# Reading a minibinder's interface with Jsn1

The target is a putative RNA binding protein Jsn1 from Clostridia, or possibly one domain of it. Its site combines strands, helices and loops, with nonpolar side chains lying among polar and acidic ones.

Target sequence: MVRYELFDGTKTYMFPNGALATPETIRSQFPAVDTFPHLLELNGNVVQAVMEFGAVKGIYQIDESLSDEEAIAEITYKANNPPPPEPTADERIAAALEYQNIMSMPDEGV

The binder is a 63-residue miniprotein with three helices.

Starting sequence: SREEADYRFALRNTAFYVRAARRGGPSADELRRAYNLLRRSPRRADPDYRYAISEARSVLARQ

Backbone model:
């Protein structure tokens, strides 16, 4: 189960390699965390990703009228209860190529 | 392992910043930083690595 917190520069977490994820270290790796709101994706105290909040809201199609707390709750719910994935353009192209290969195969009496 | 943890972290964040950049999100600087960390991984044969590197290069080349 993953959870999300906004980066606020006051807490220390852990990176997956065991190093401390202090506000200083997070800022060094993700310089924009003070320019735009960012979410920390967490497993326990371990940071899995550092993500721009607005982009995460776009990815999960979060209603822009929600408060930050409501938006984070909805993101948390959707991340832990994902819908079936929609095919990407690349996945649609790959599926179409596989279909073409199948339709090109000789008809065998199996 | 510590190397696998570093790889998975770089991979996750690179994939995110590719998606964000395509939506007009964060500057290319964040994607470039994540991409450069991902490139240091010894996991170059992994299909996930190859996909993420290709996608990041495509986005960065458009800058």
């Amino acid at each position: 189960m993953v959870r999300y917190e906004l980066f606020d520069g006051t807490k220390t977490y852990m990176f997956p390699n065991g190093a401390l994820a202090t506000p200083e270290t997070i800022r060094s790796q993700f310089p924009a965390v003070d320019t735009f709101p960012h979410l920390l994706e967490l497993n326990g105290n371990v940071v899995q990703a550092v993500m721009e909040f607005g982009a995460v809201k776009g990815i999960y199609q979060i209603d822009e009228s929600l408060s930050d707390e409501e938006a984070i709750a909805e993101i948390t719910y959707k991340a832990n209860n994902p819908p079936p994935p929609e095919p990407t353009a690349d996945e649609r192209i790959a599926a179409a190529l596989e279909y073409q290969n199948i339709m090109s195969m000789p008809d065998e009496g199996v | 392992s510590r190397e696998e943890a570093d790889y998975r972290f770089a991979l996750r964040n690179t994939a995110f910043y590719v998606r964000a950049a395509r939506r007009g999100g964060p500057s290319a600087d964040e994607l470039r930083r994540a991409y450069n960390l991902l490139r240091r991984s010894p996991r170059r044969a992994d299909p996930d690595y190859r996909y993420a590197i290709s996608e990041a290069r495509s986005v960065l080349a458009r800058q």

At the start, the binder's first helix supplies most of the contacts, joined by the following loop and the second helix. Each round mutates the best design so far, the incumbent, and is judged against it. Every structure and outcome here is computed, and none has been confirmed by experiment.

## Round 1: Positions 37 and 55

Is the interaction likely to be reinforced by L to Y at position 37 together with E to T at position 55? No, it is likely undermined, and the starting design stays.

These binder residues, in the second and third helices, have no steady contact with the target. The variant cannot be placed reliably, so contacts explain nothing here, and neither mutation can be blamed alone.

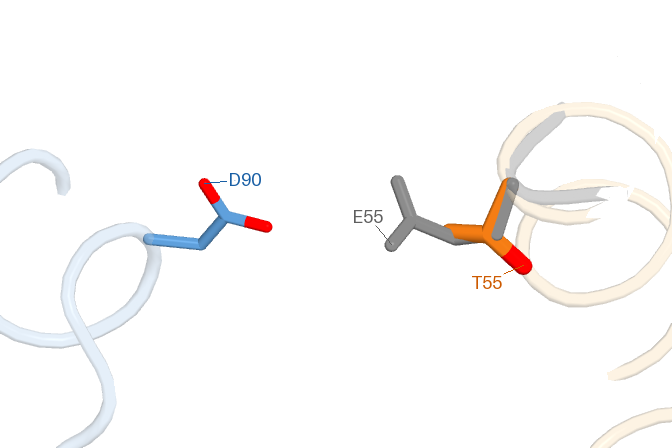
E to T at position 55, overlaid on the incumbent's pose near target D90, with the old side chain gray, the new one orange and the target blue. Here and below, any dashes link polar atoms that lie close in one sampled model; a bond that most other predictions lack is treated as absent in the text.

## Round 2: Position 6

Would swapping the incumbent for a variant with D to H at position 6 improve our hit? No, the prediction is a setback, so aspartate stays.

In the first helix, binder D6 rests against target N17 and hydrogen bonds to it. The histidine variant has no dependable pose, but a bulkier ring may be unable to reproduce the carboxylate's bonding geometry.

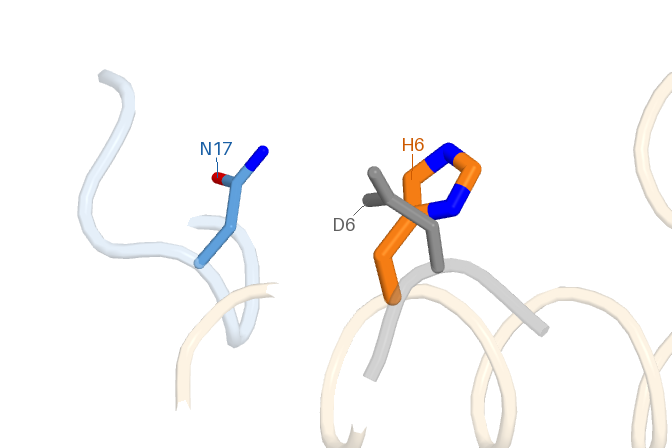
D to H at position 6, beside target N17.

## Round 3: Position 19

Would R to A at position 19 be expected to raise or lower binding? Neither; it likely leaves binding about the same, and the incumbent keeps arginine.

This first-helix residue lies against target I59 as either arginine or alanine. That suggests the long side chain and its charge add little.

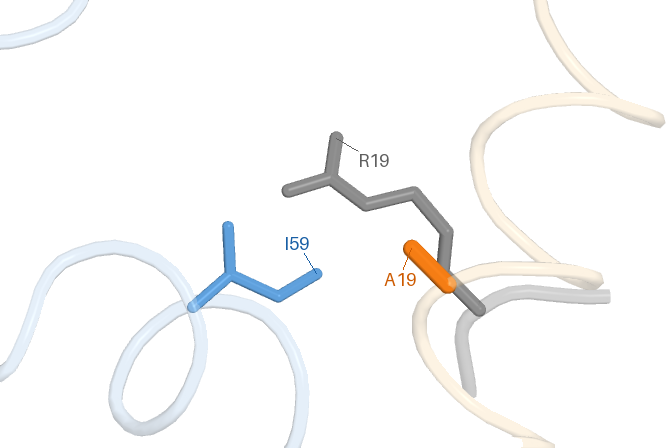
R to A at position 19, beside target I59.

## Round 4: Position 9

Does F to W at position 9 make this a weaker binder? No, it is predicted to be far stronger, and it becomes the incumbent.

From the first helix, binder F9 sits among target F15, P16, F30, V47 and Q48. Tryptophan keeps those neighbors, reaches target A49 and Q29, and hydrogen bonds to Q29. Its larger ring plausibly fills this mostly nonpolar pocket better, while offering an NH donor that phenylalanine lacks.

Other contacts adjust. Binder Y17 and S27 gain contacts with target E52, and binder P26 meets target F36. Meanwhile binder D6 loses its packing against target N17, and binder N13 lets go of target A49 and the V50 backbone.

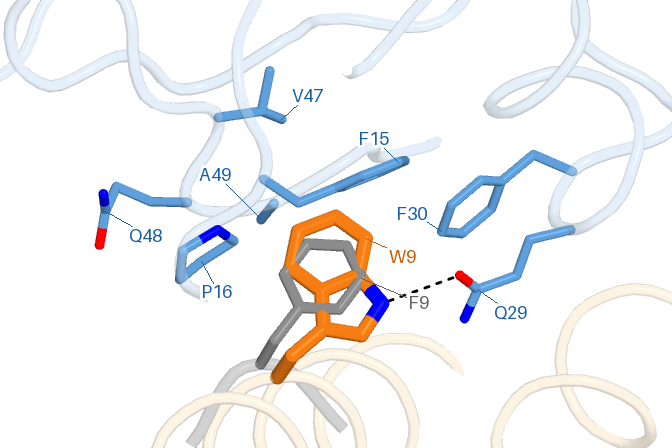
F to W at position 9, among target F15, P16, Q29, F30, V47, Q48 and A49.

## Round 5: Positions 9 and 29

Is binding preserved, improved or reduced following W to V at position 9 and D to W at position 29? Predicted binding is greatly reduced, and both mutations are dropped.

No reliable pose emerges. Valine is probably too short to span tryptophan's pocket, and its side chain cannot hydrogen bond to target Q29. Binder D29, in the second helix, only grazes target P31, but a large ring there could also contribute to the loss.

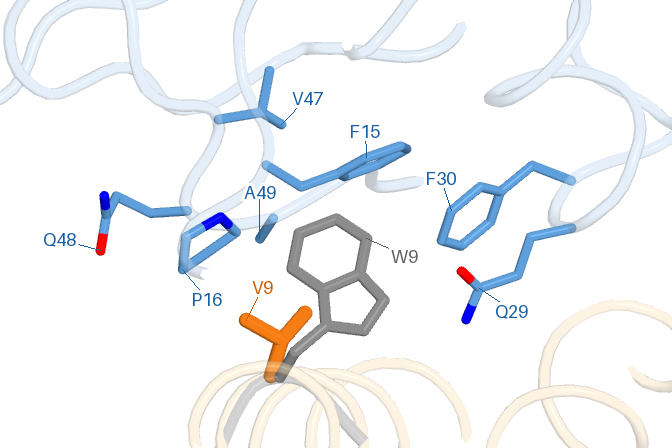
W to V at position 9, overlaid on the incumbent's pose among target F15, P16, Q29, F30, V47, Q48 and A49.

## Round 6: Position 20

Is the interaction likely to be reinforced by A to L at position 20? No, it is likely undermined severely, so alanine stays.

Binder A20, in the first helix, just brushes target E52 and A55. The leucine variant finds no convincing placement, perhaps because the gap has room for little more than a methyl group.

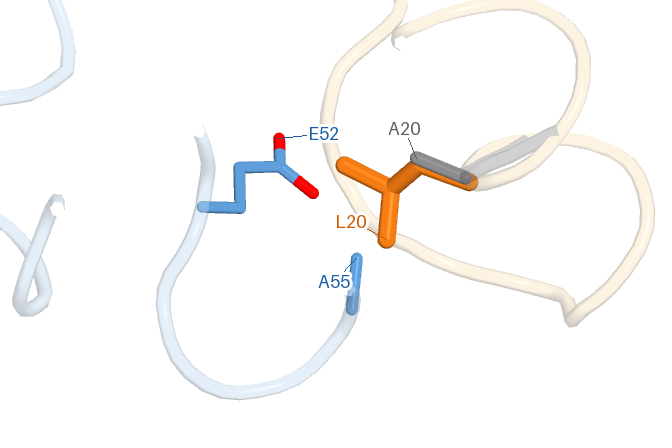
A to L at position 20, overlaid on the incumbent's pose beside target E52 and A55.

## Round 7: Position 16

Would a variant with F to N at position 16 improve on the incumbent? No, it is a large predicted setback and is set aside.

Binder F16 extends from the first helix onto target M51, A55, V56 and I59, a hydrophobic patch. The variant's pose is uncertain, but small, polar asparagine would presumably cover that surface poorly.

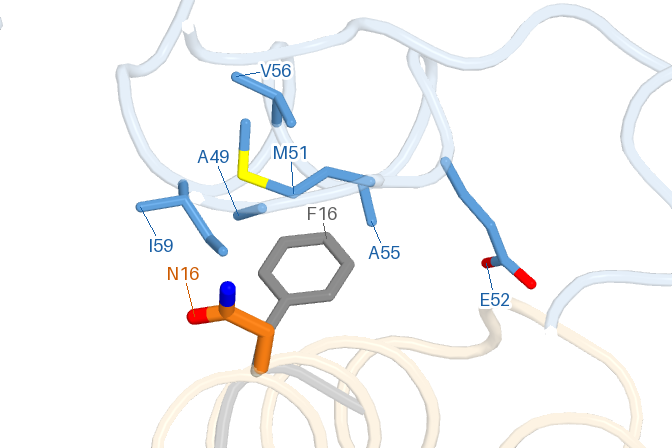
F to N at position 16, overlaid on the incumbent's pose near target A49, M51, E52, A55, V56 and I59.

## Round 8: Position 16

Would F to M at position 16 be expected to raise or lower binding? Lower it, most likely by a wide margin, so phenylalanine remains.

Methionine is hydrophobic, yet it too yields no trustworthy pose. Taken with asparagine, this suggests that the patch around target M51 and I59 needs the breadth and rigidity of a ring as well as a nonpolar partner.

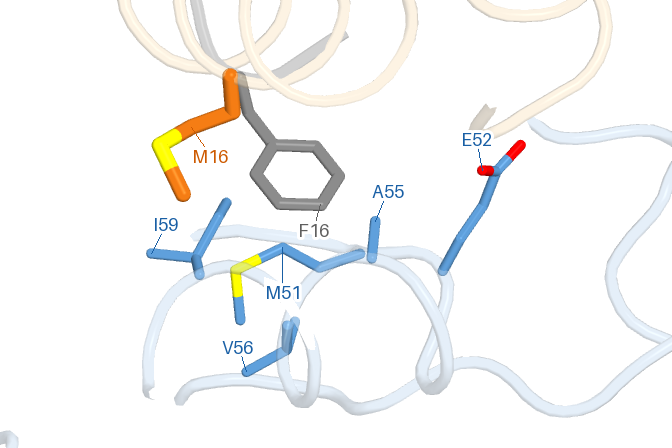
F to M at position 16, overlaid on the incumbent's pose near target M51, E52, A55, V56 and I59.

## Round 9: Position 13

Does N to E at position 13 make this a weaker binder? Yes, far weaker by prediction, and the incumbent stands.

Binder N13 lies between W9 and F16 on the same helical face, touching target F30. With no settled pose for the variant, we can only infer that a longer, charged side chain is costly to bury there.

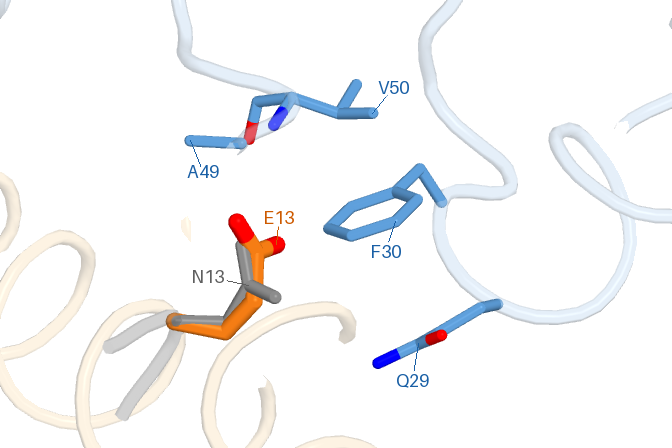
N to E at position 13, overlaid on the incumbent's pose near target Q29, F30, A49 and V50.

## Round 10: Positions 2 and 30

Is binding preserved, improved or reduced following R to A at position 2 and E to D at position 30? Predicted binding is improved, and both mutations carry forward.

Early in the first helix, binder R2 leans on target N17, which alanine scarcely reaches. In the second helix, binder E30 contacts target F30, P31, A32 and H38. The shorter aspartate gives up that packing and a hydrogen bond to the target A32 backbone, but keeps the bond to target H38 and remains near the like charge of target E52.

Elsewhere, binder N13 regains target A49 and its hydrogen bond to the V50 backbone. Binder W9 trades packing against target Q29 and F30 for V50, and binder Y17 leaves target F30. The first helix may be seated better, though neither mutation can take the credit alone.

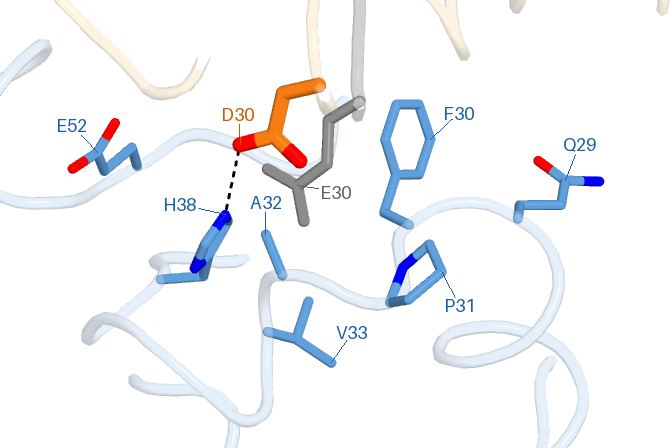
E to D at position 30, near target Q29, F30, P31, A32, V33, H38 and E52.

## Round 11: Position 52

Is the interaction likely to be reinforced by A to Y at position 52? Yes, likely reinforced, and tyrosine joins the incumbent.

Neither residue at this third-helix position makes a lasting contact with the target, so the contacts leave the gain unexplained.

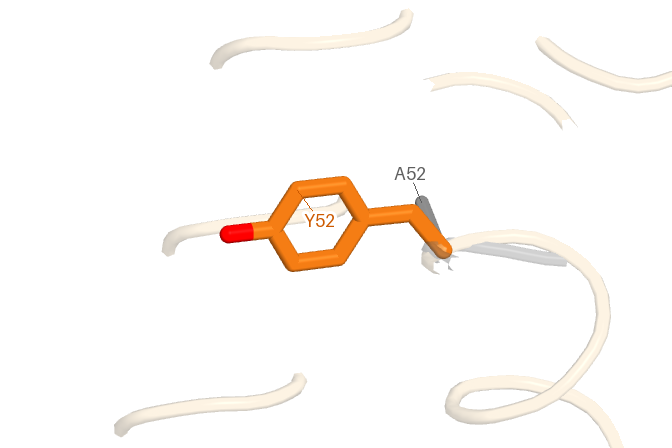
A to Y at position 52, with no target residue near enough to draw.

## Round 12: Position 25

Would swapping the incumbent for a variant with G to R at position 25 improve our hit? Yes, an improvement is predicted, and arginine is kept.

In the loop after the first helix, glycine has no steady target partner. Arginine lies along target A55 and G58, hydrogen bonds to the G54 backbone and forms a salt bridge with target E64. Its length and positive charge appear to extend the interface to an acidic edge.

Nearby, binder A20 settles against target A55, and binder R23 exchanges packing against target I59 for a hydrogen bond to its backbone. Binder S27 loses a backbone hydrogen bond to target E52, while binder D30 is no longer close to that like charge.

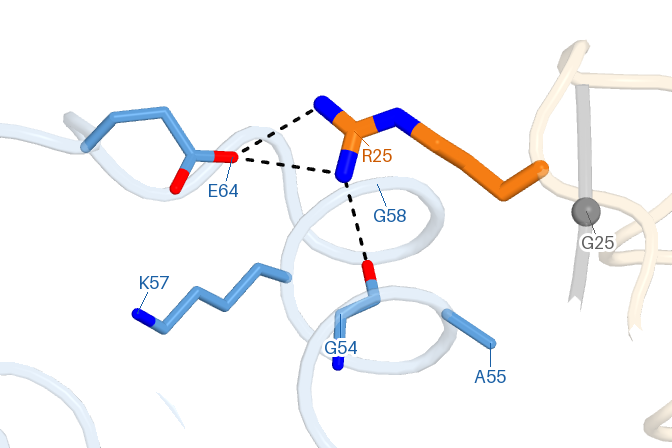
G to R at position 25, near target G54, A55, K57, G58 and E64.

## Round 13: Positions 19 and 25

Would R to A at position 19 with R to G at position 25 be expected to raise or lower binding? Lower it, most likely, so both arginines stay.

Binder A19 hardly reaches target I59, and glycine forfeits all of binder R25's contacts, including the salt bridge. Binder A20 loses target A55 and binder R23 its backbone bond, although binder P26 gains target E52 and A55. Rounds 3 and 12 point to position 25 as the likelier cause.

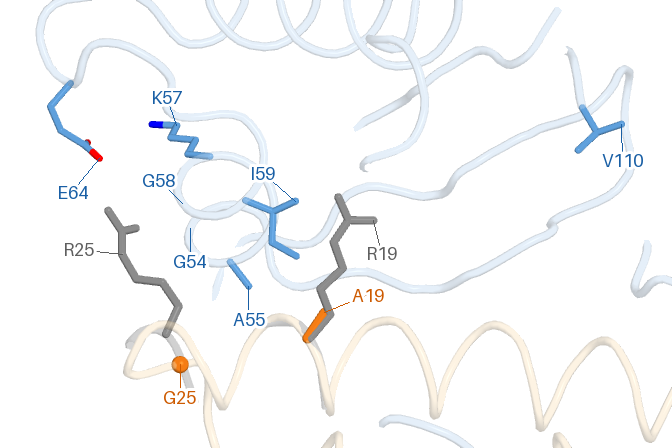
R to G at position 25 and R to A at position 19, near target G54, A55, K57, G58, I59 and E64.

## Round 14: Position 12

Does R to F at position 12 make this a weaker binder? Yes, it is modelled as far weaker and is discarded.

Binder R12, in the first helix, forms a salt bridge with target E41, whereas phenylalanine merely skims target Q48. The pose shifts, and binder A20 comes off target A55. The charge pair may therefore help hold the helix in register.

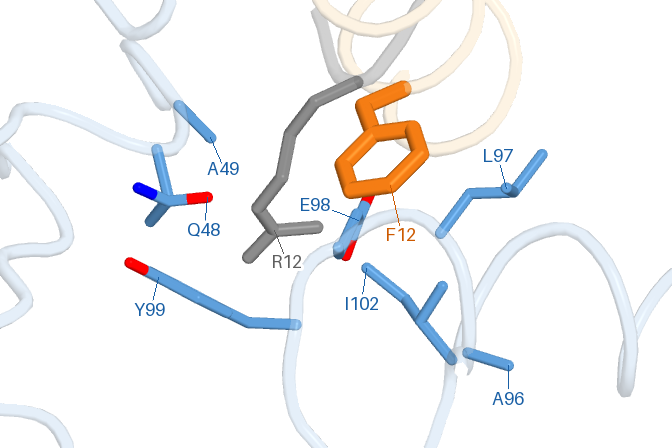
R to F at position 12, near target Q48, A49, A96, L97, E98, Y99 and I102.

## Round 15: Position 19

Is binding preserved, improved or reduced following R to A at position 19 alone? It is predicted to be roughly preserved, and the incumbent is unchanged.

Arginine's packing against target I59 dwindles to a light touch at no clear cost. This supports attributing the loss in round 13 to the removal of binder R25.

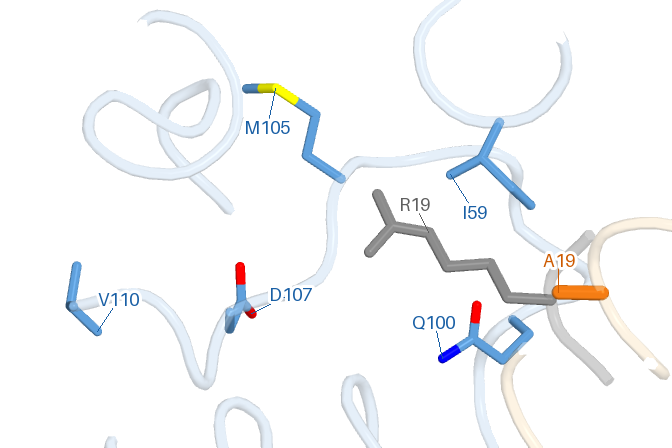
R to A at position 19, near target I59, Q100, M105, D107 and V110.

## Round 16: Position 48

Is the interaction likely to be reinforced by D to A at position 48? No, it is likely undermined severely, and aspartate stays.

Binder D48, in the third helix, has no steady target contact, and the variant cannot be positioned with confidence. Contacts offer no explanation, though the aspartate might support the binder's own fold.

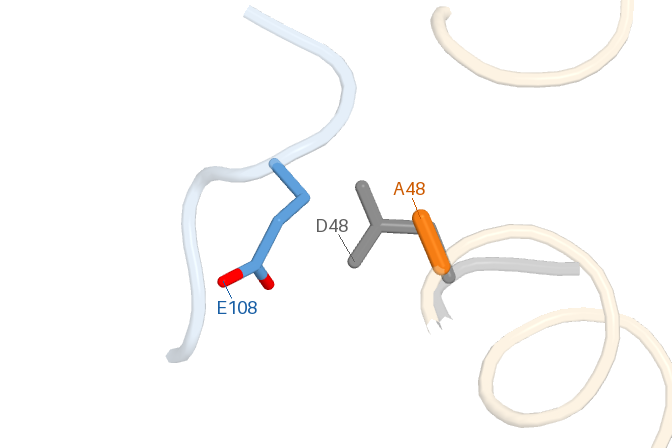
D to A at position 48, overlaid on the incumbent's pose near target E108.

## What this target wants

The best design comes from round 12. It carries R to A at position 2, F to W at position 9, G to R at position 25, E to D at position 30 and A to Y at position 52. It is predicted to bind far better than the start, with a confidently modelled interface.

Final sequence: SAEEADYRWALRNTAFYVRAARRGRPSADDLRRAYNLLRRSPRRADPDYRYYISEARSVLARQ

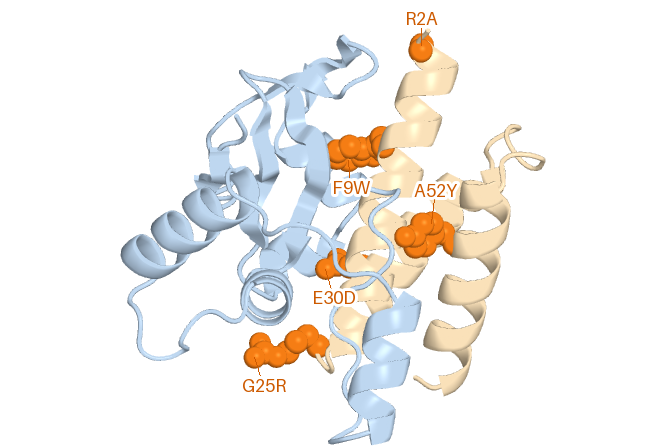
The final complex, with the target pale blue, the binder pale orange and side chains that differ from the start as orange spheres.

The predictions favor a first helix with aromatic anchors: tryptophan at position 9 for the pocket around target F15 and V47, and phenylalanine at 16 for the patch around target M51 and I59. Around them, they favor arginine at 12 to pair with target E41, neutral asparagine at 13 by the target V50 backbone, and small alanine at 20. Position 19 tolerates either arginine or alanine.

Beyond that helix, they favor arginine at 25 reaching target E64, and aspartate at 30 beside target H38, tested only together with alanine at 2. Binder Y52 and D48 are also preferred, despite lacking steady target contacts.

The predictions argue against shrinking the anchors or removing their rings, adding bulk at 20, placing glutamate at 13 or histidine at 6, and giving up either salt bridge.